The target was an HTH HARE-type domain-containing protein from a Verrucomicrobiota bacterium, possibly just one domain of it: MTKEELIFKKSELQRQIGALKQKVEAIDRVLEMLAEDGPTAASTGRYTKMSVANAIVDFLSRTPGEFMHVSGIAAALKLGGIKSKSPNFTTIVSSTCNRLATGKKQKLVRGKQAGPKTFAFAVPERLDRKE

The starting binder was this nanobody: EVQLVESGGGVVQPGGSLRLSCVASRITYTFKQVAWYRQTPGNQRDWLATISKSGSTYYADSVKGRFTVSRDNAKNTVYLQMNSLRPEDTALYYCRDTRYNYWGQGTLVTVSS

The two are predicted to dock like this:
Amino acid sequence: MTKEELIFKKSELQRQIGALKQKVEAIDRVLEMLAEDGPTAASTGRYTKMSVANAIVDFLSRTPGEFMHVSGIAAALKLGGIKSKSPNFTTIVSSTCNRLATGKKQKLVRGKQAGPKTFAFAVPERLDRKE
Amino acid sequence: EVQLVESGGGVVQPGGSLRLSCVASRITYTFKQVAWYRQTPGNQRDWLATISKSGSTYYADSVKGRFTVSRDNAKNTVYLQMNSLRPEDTALYYCRDTRYNYWGQGTLVTVSS
């Protein structure tokens, strides 16, 4: 193992640590929502008859402007009863979020962070000047 | 009840820098996800930057590379470092805790030659 290989390995591990921290934060947020004395989008059965796209927007609309990693979004949708048997459900959520954040009709804002891909999303905050 | 308070605004020349601070009125309050916004008269508030509870940061394209959001949990304070300021950055700047929708009253930044 060369010095250059060790430097690369360390950089890769640091990147993985960063990604894991974002996922843990999102799961913690979902757990906080479950413990709150107010309803969360994760309440029983809410997403049983929703499309993935509609469920994402519905869930994130509870706290407009709050970014969440797709791992937490996927967990919340599953807790809300979303119908999916795909082993790749988090990937489906990620691709759906990216589509929803594209174009002039975008319903989501991308959370651009360090790294090449966007994994965190929010529903834009509605701040009308006059109601 | 929690009040957020912004500070650090002022008058600066183009190309200058300012550091804004956001604190809570209650010392036991722990910030969750905090966002910075700015507003000019007659316009909507524009989102600028957000920092998550764990320190992940997100930026609007208009300020990426010039503005940096950070937090100091020991001081229970969130910062916005603004570099390479331009006249179009002149605005009232707000912080917001997105979890509870708490806002401050804003701090004025004026960038003029």

Residues are numbered sequentially along each chain, with no antibody numbering scheme. The target site combined a helical face, including Q22, E25, D28, R29 and E32, with loops around F67, K112 and E125. The binder's CDR2 reached from the helix to the K112 loop, CDR1 and CDR3 met the F67 loop, and framework residues covered F67, V109, E125 and L127.

All structures, and all verdicts on whether binding rose, fell or held, were computed rather than measured. Each trial was compared with the parent, meaning the best design up to that point.

## Trial 1: S56R

The binder's S56, in CDR2, only grazed the target's Q22, E25 and Q113. With arginine there, the design ranked far lower, and the starting sequence remained the parent. The variant could not be placed reliably on the target. Arginine might seem a natural partner for E25, but the space between helix and loop was probably too tight for it.

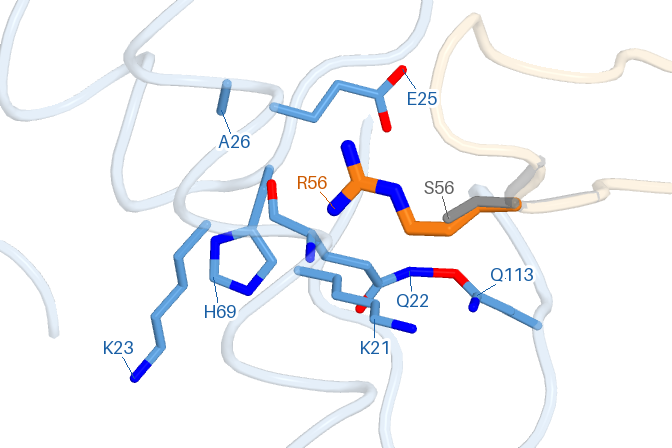
S56R laid onto the parent's pose near the target's Q22, E25 and Q113, with the old side chain gray, the new one orange and target residues blue. Throughout, dashed lines are the polar contacts of just the one model drawn; the description keeps to bonds found in a majority of the models.

## Trial 2: S54Y and S56A

The binder's S54 lay against the target's E25 and hydrogen-bonded to it through both backbone and side chain, while S56 made only its glancing contacts. Predicted affinity rose, and both substitutions were carried forward.

Y54 kept the backbone bond, packed against the target's V24 and E25, and hydrogen-bonded to D28. A56 settled against Q22. A ring covering more of the helix and a methyl group fitting a small gap could both have helped, though this trial could not divide the credit.

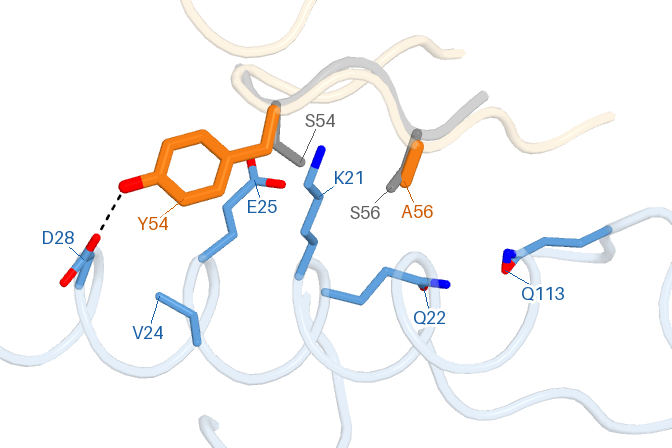
S54Y and S56A beside the target's Q22, V24, E25 and D28.

## Trial 3: S52Y and T98H

In the binder, S52 of CDR2 hydrogen-bonded to the target's E25, and T98 of CDR3 rested on the target's G65 and E66. Computed binding went down sharply, and neither substitution was kept. No dependable model of the complex emerged. Both changes put rings where small residues had sat close to the target, so crowding at either position was plausible.

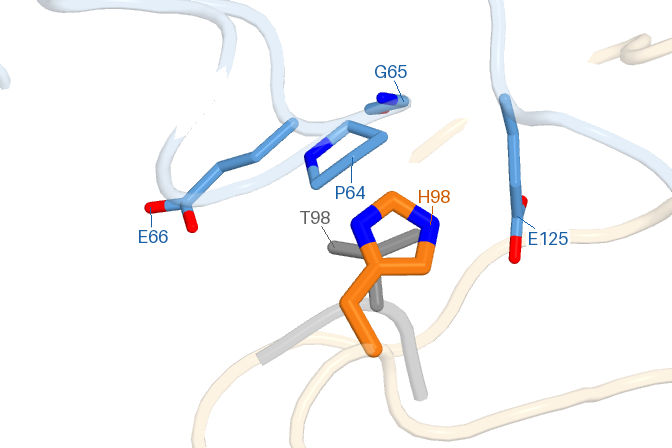
T98H next to the target's P64, G65 and E66.

## Trial 4: Y54E

The binder's Y54 covered the target's V24 and E25 and hydrogen-bonded to E25 and D28. Glutamate in its place was computed to be strongly unfavorable, and the binding mode became uncertain. The likely cause was a negative charge brought up to two acidic residues, compounded by loss of the ring.

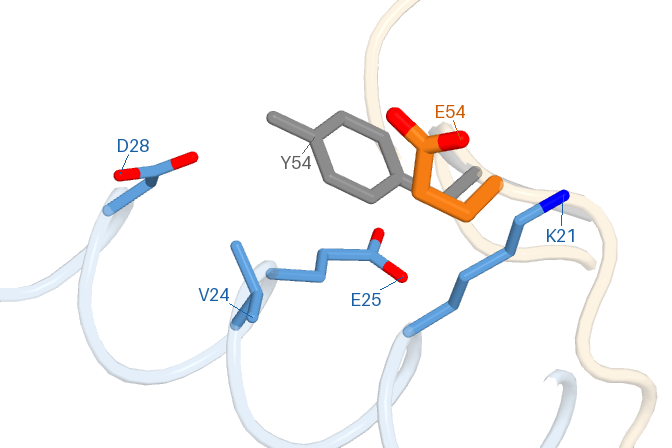
Y54E facing the target's V24, E25 and D28.

## Trial 5: Y54G and Y59N

This trial removed the binder's Y54 side chain from the helix and also changed Y59, which shared a backbone-to-backbone hydrogen bond with the target's K112. The variant ranked lower, so the parent stayed.

G54 retained only the backbone bond to E25, and N59 scarcely reached K112. The binder's K64 also lost a hydrogen bond to the backbone of the target's Q113. Contact thinned at both ends of CDR2, and either loss could have mattered.

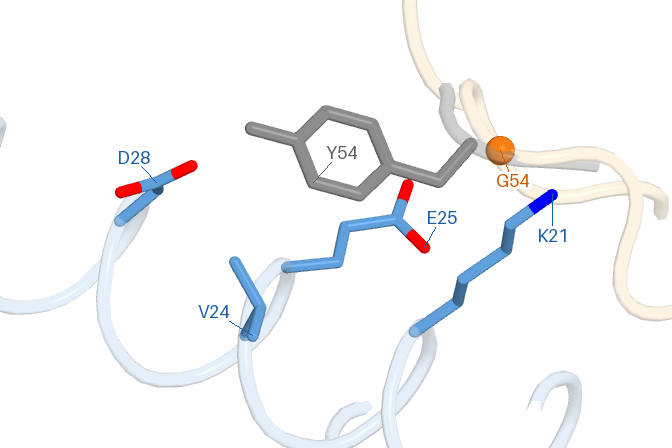
Y54G with the target's V24, E25 and D28.

## Trial 6: Y54D

Aspartate replaced the binder's Y54, the residue lying over the target's V24, E25 and D28. The substitution was expected to reduce affinity greatly, and it yielded no trustworthy bound structure. Shortening the acidic side chain offered no rescue, consistent with repulsion from E25 and D28.

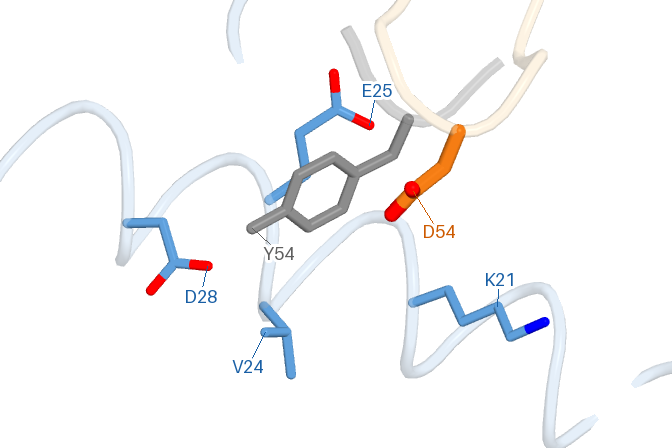
Y54D near the target's V24, E25 and D28.

## Trial 7: Y54R and Y59F

Here the binder's Y54, on the acidic part of the helix, became arginine, and Y59, backbone-bonded to the target's K112, lost its hydroxyl. Predicted affinity fell steeply, and the pair was dropped.

The complex was too uncertain for contacts to be read. Opposite charge was apparently not enough in this combination, perhaps because arginine covered V24 poorly or approached the target's R29, but Y59F could also have been responsible.

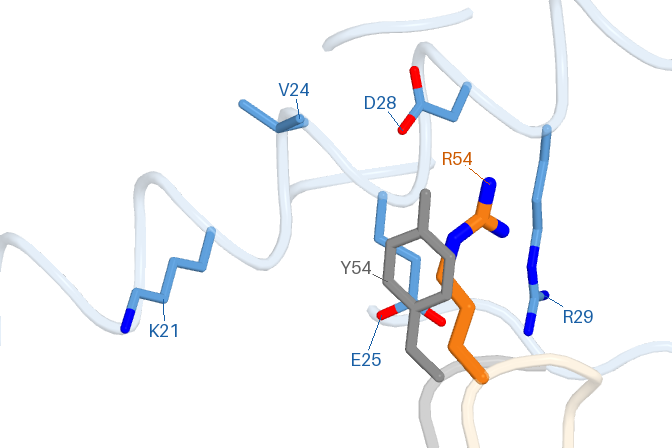
Y54R among the target's V24, E25, D28 and R29.

## Trial 8: Y54S and R99Y

The binder's Y54 gave up its place on the helix to the original serine, and R99 in CDR3 became tyrosine. R99 had formed salt bridges with the target's E32 and E66 while lying against the like-charged R29. This design ranked far below the parent.

S54 made both its hydrogen bonds to E25 but did not reach V24 or D28. Y99 still packed on R29, without the salt bridges. Relieving the repulsion from R29 seemingly did not repay the combined losses.

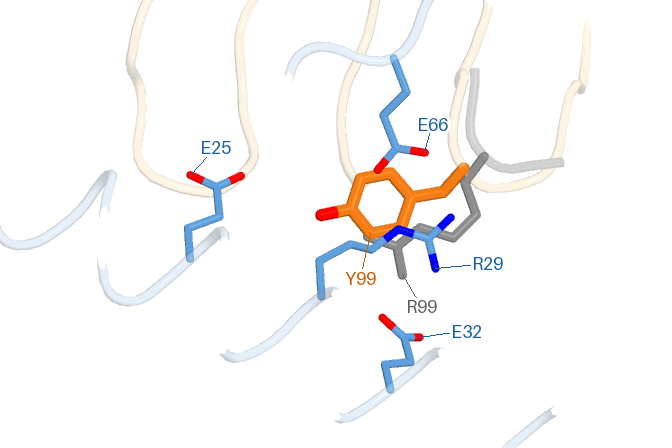
R99Y with the target's R29, E32 and E66.

## Trial 9: Y59W

The binder's Y59 engaged the target through its backbone bond to K112. With tryptophan there, computed binding went up by a large margin, and this variant became the parent.

W59 preserved that bond and packed against the target's K112, Q113 and A114. The backbone of the binder's T57 gained a hydrogen bond to Q113, while the binder's K64 lost its own. The broad indole probably covered loop surface that tyrosine had left unused, drawing the neighboring strand closer.

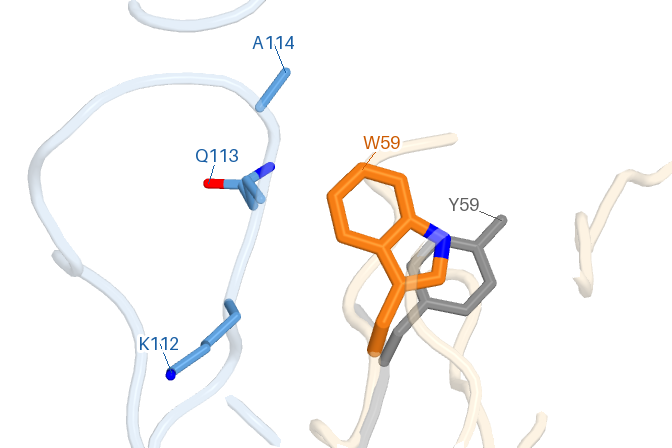
Y59W alongside the target's K112, Q113 and A114.

## Trial 10: W59Y and R99V

The binder's W59, spread over the target's K112 to A114, reverted to tyrosine, and R99, which bridged E32 and E66, became valine. Together they were computed to be highly unfavorable, and W59 and R99 were retained.

Y59 hardly met K112, and the T57 bond to Q113 disappeared. V99 packed on the target's R29 and E66, while the binder's K32 paired with E32 and its K53 leaned on E25. Undoing the tryptophan could have explained the drop by itself, leaving valine's effect unclear.

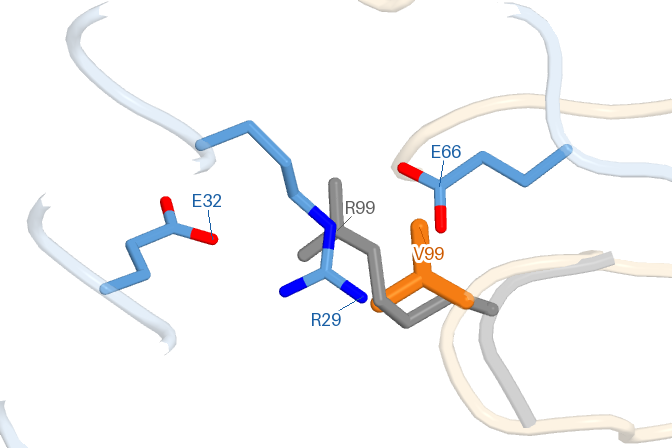
R99V beside the target's R29, E32 and E66.

## Trial 11: S52N

The binder's S52 made a single hydrogen bond, to the target's E25. Asparagine ranked lower and was not adopted.

N52 kept a bond to E25, packed against it and reached the backbone of the target's K21. The binder's Q33 also gained contact with E25, and its K53 paired with D28. However, three hydrogen bonds to the target broke: Y54 to E25, T57 to Q113 and Y58 to Q22. The larger side chain seemed to win local contacts by shifting the rest of CDR2.

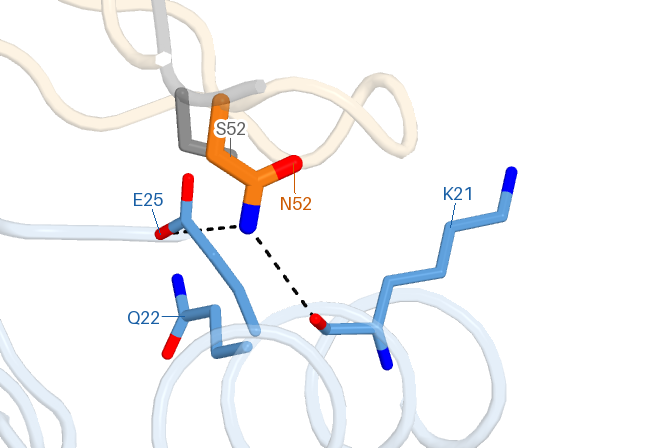
S52N near the target's K21, Q22 and E25.

## Trial 12: A56S

The binder's A56 rested against the target's Q22. Restoring serine lowered predicted affinity, so alanine stayed. S56 still packed on Q22, but its hydroxyl gained no hydrogen bond, and the neighboring T57 lost its bond to the target's Q113. Along with the arginine result, this suggested a snug spot suited to a small nonpolar group.

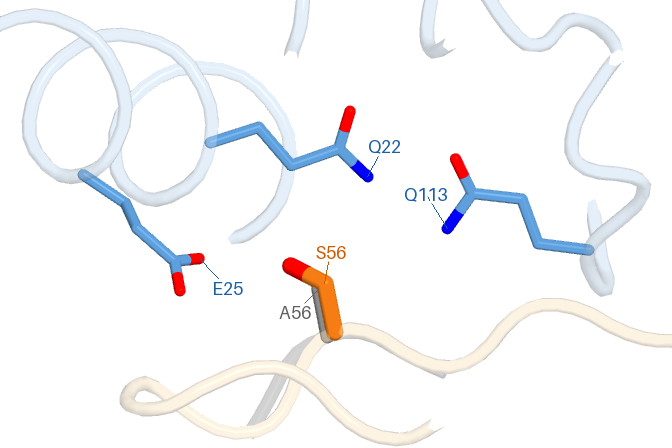
A56S with the target's Q22, E25 and Q113.

## Trial 13: Q33R and R99Y

The binder's Q33, in CDR1, packed on the target's E66 and F67 and hydrogen-bonded to the F67 backbone, while R99 held its salt bridges to E32 and E66. The pair was expected to reduce affinity severely and was discarded. No convincing docked arrangement was found. Both substitutions disturbed partners of E66, and their effects could not be separated.

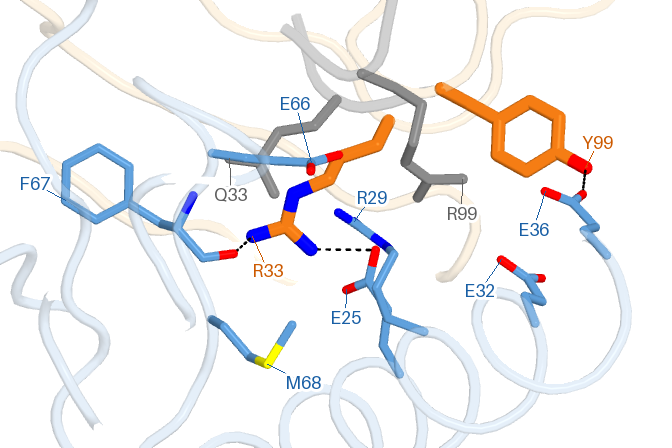
Q33R and R99Y around the target's R29, E32, E66 and F67.

## Trial 14: Q33N

This substitution shortened the binder's Q33 by one methylene, keeping the kind of amide that had bonded to the target's F67 backbone. Computed binding dropped a long way, and glutamine was kept. The variant's position on the target was unresolved. Asparagine probably fell short of the backbone, suggesting that reach mattered as much as chemistry.

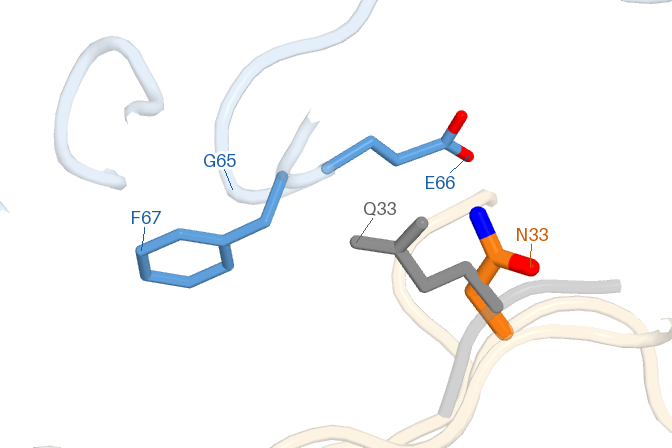
Q33N next to the target's G65, E66 and F67.

## Trial 15: R96A and R99T

Both of the binder's CDR3 arginines were replaced. R96 had formed a salt bridge with the target's E125 and a hydrogen bond to the P64 backbone, and R99 had paired with E32 and E66. The result ranked much lower than the parent.

A96 had no lasting contact, while T99 packed on R29 and hydrogen-bonded to E66. The binder's K32, Q44 and W103 picked up the target's E32, L127 and E125, respectively, but the T57 bond was lost. These gains were probably poor compensation for removing two positive charges from an acidic surface.

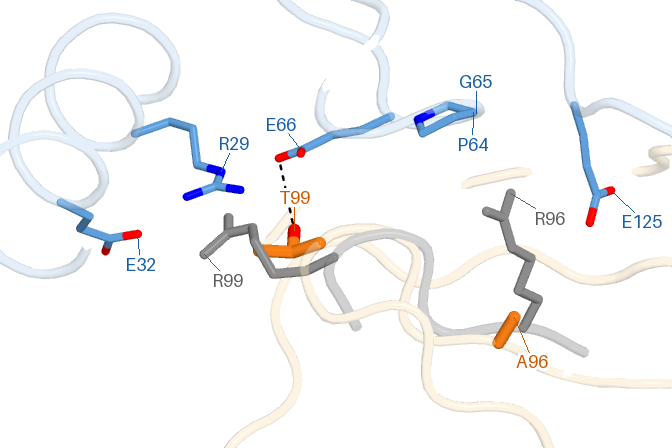
R96A and R99T with the target's E32, P64, E66 and E125.

## Trial 16: K53D

In the parent, the binder's K53 held the target's E25 only through a backbone hydrogen bond. Aspartate was computed to be unfavorable, so lysine remained.

D53 kept that bond and packed on E25, and the binder's K32 paired with E32. Farther away, the binder's W47 lost contact with the target's V109, and T57 lost its bond to Q113. An added negative charge beside the acidic helix may have nudged the whole binder.

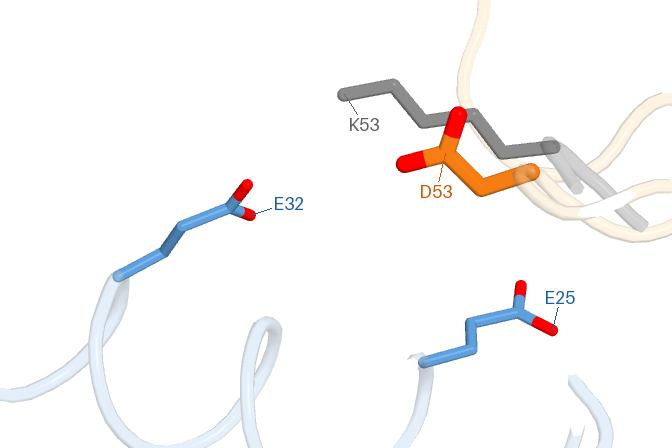
K53D near the target's E25 and E32.

## The best design and what the target wants

The best design came from trial 9. It carried S54Y, S56A and Y59W and ranked far above the start, with a confidently predicted interface: EVQLVESGGGVVQPGGSLRLSCVASRITYTFKQVAWYRQTPGNQRDWLATISKYGATYWADSVKGRFTVSRDNAKNTVYLQMNSLRPEDTALYYCRDTRYNYWGQGTLVTVSS

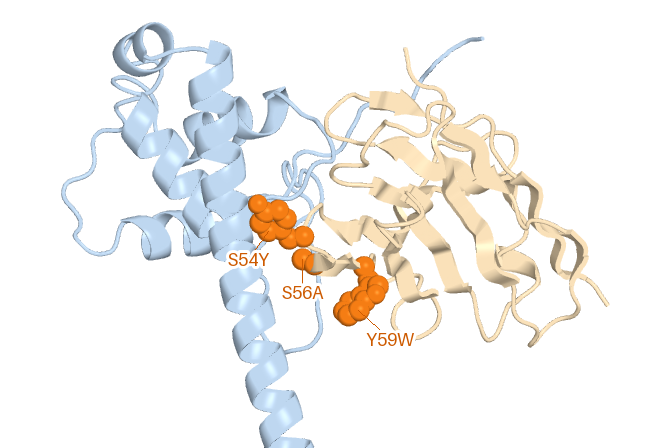
The whole final complex, with the target pale blue, the binder pale orange and the side chains that differ from the start as orange spheres.

The predictions favored a CDR2 with large aromatics around small, close-fitting residues. The clearest gain was tryptophan at binder position 59, covering the target's K112 to A114. Alanine at 56 against Q22 and serine at 52 bonding to E25 each beat larger replacements. Tyrosine at 54 suited V24, E25 and D28, although its advantage over serine was never tested alone.

Elsewhere, the models favored the full reach of the binder's Q33 to the F67 backbone. They also supported keeping R96 and R99 opposite the target's E125, E32 and E66, though neither was changed singly. The binder's W47, T50 and Y58 packed around F67, and Y37, R45 and W103 against L127, but these positions went untested.

The substitutions to avoid, by these predictions, were acids at 53 or 54, added bulk at 52 or 56, and a shorter amide at 33. New contacts were a poor guide when they came at the cost of CDR2's existing hydrogen bonds.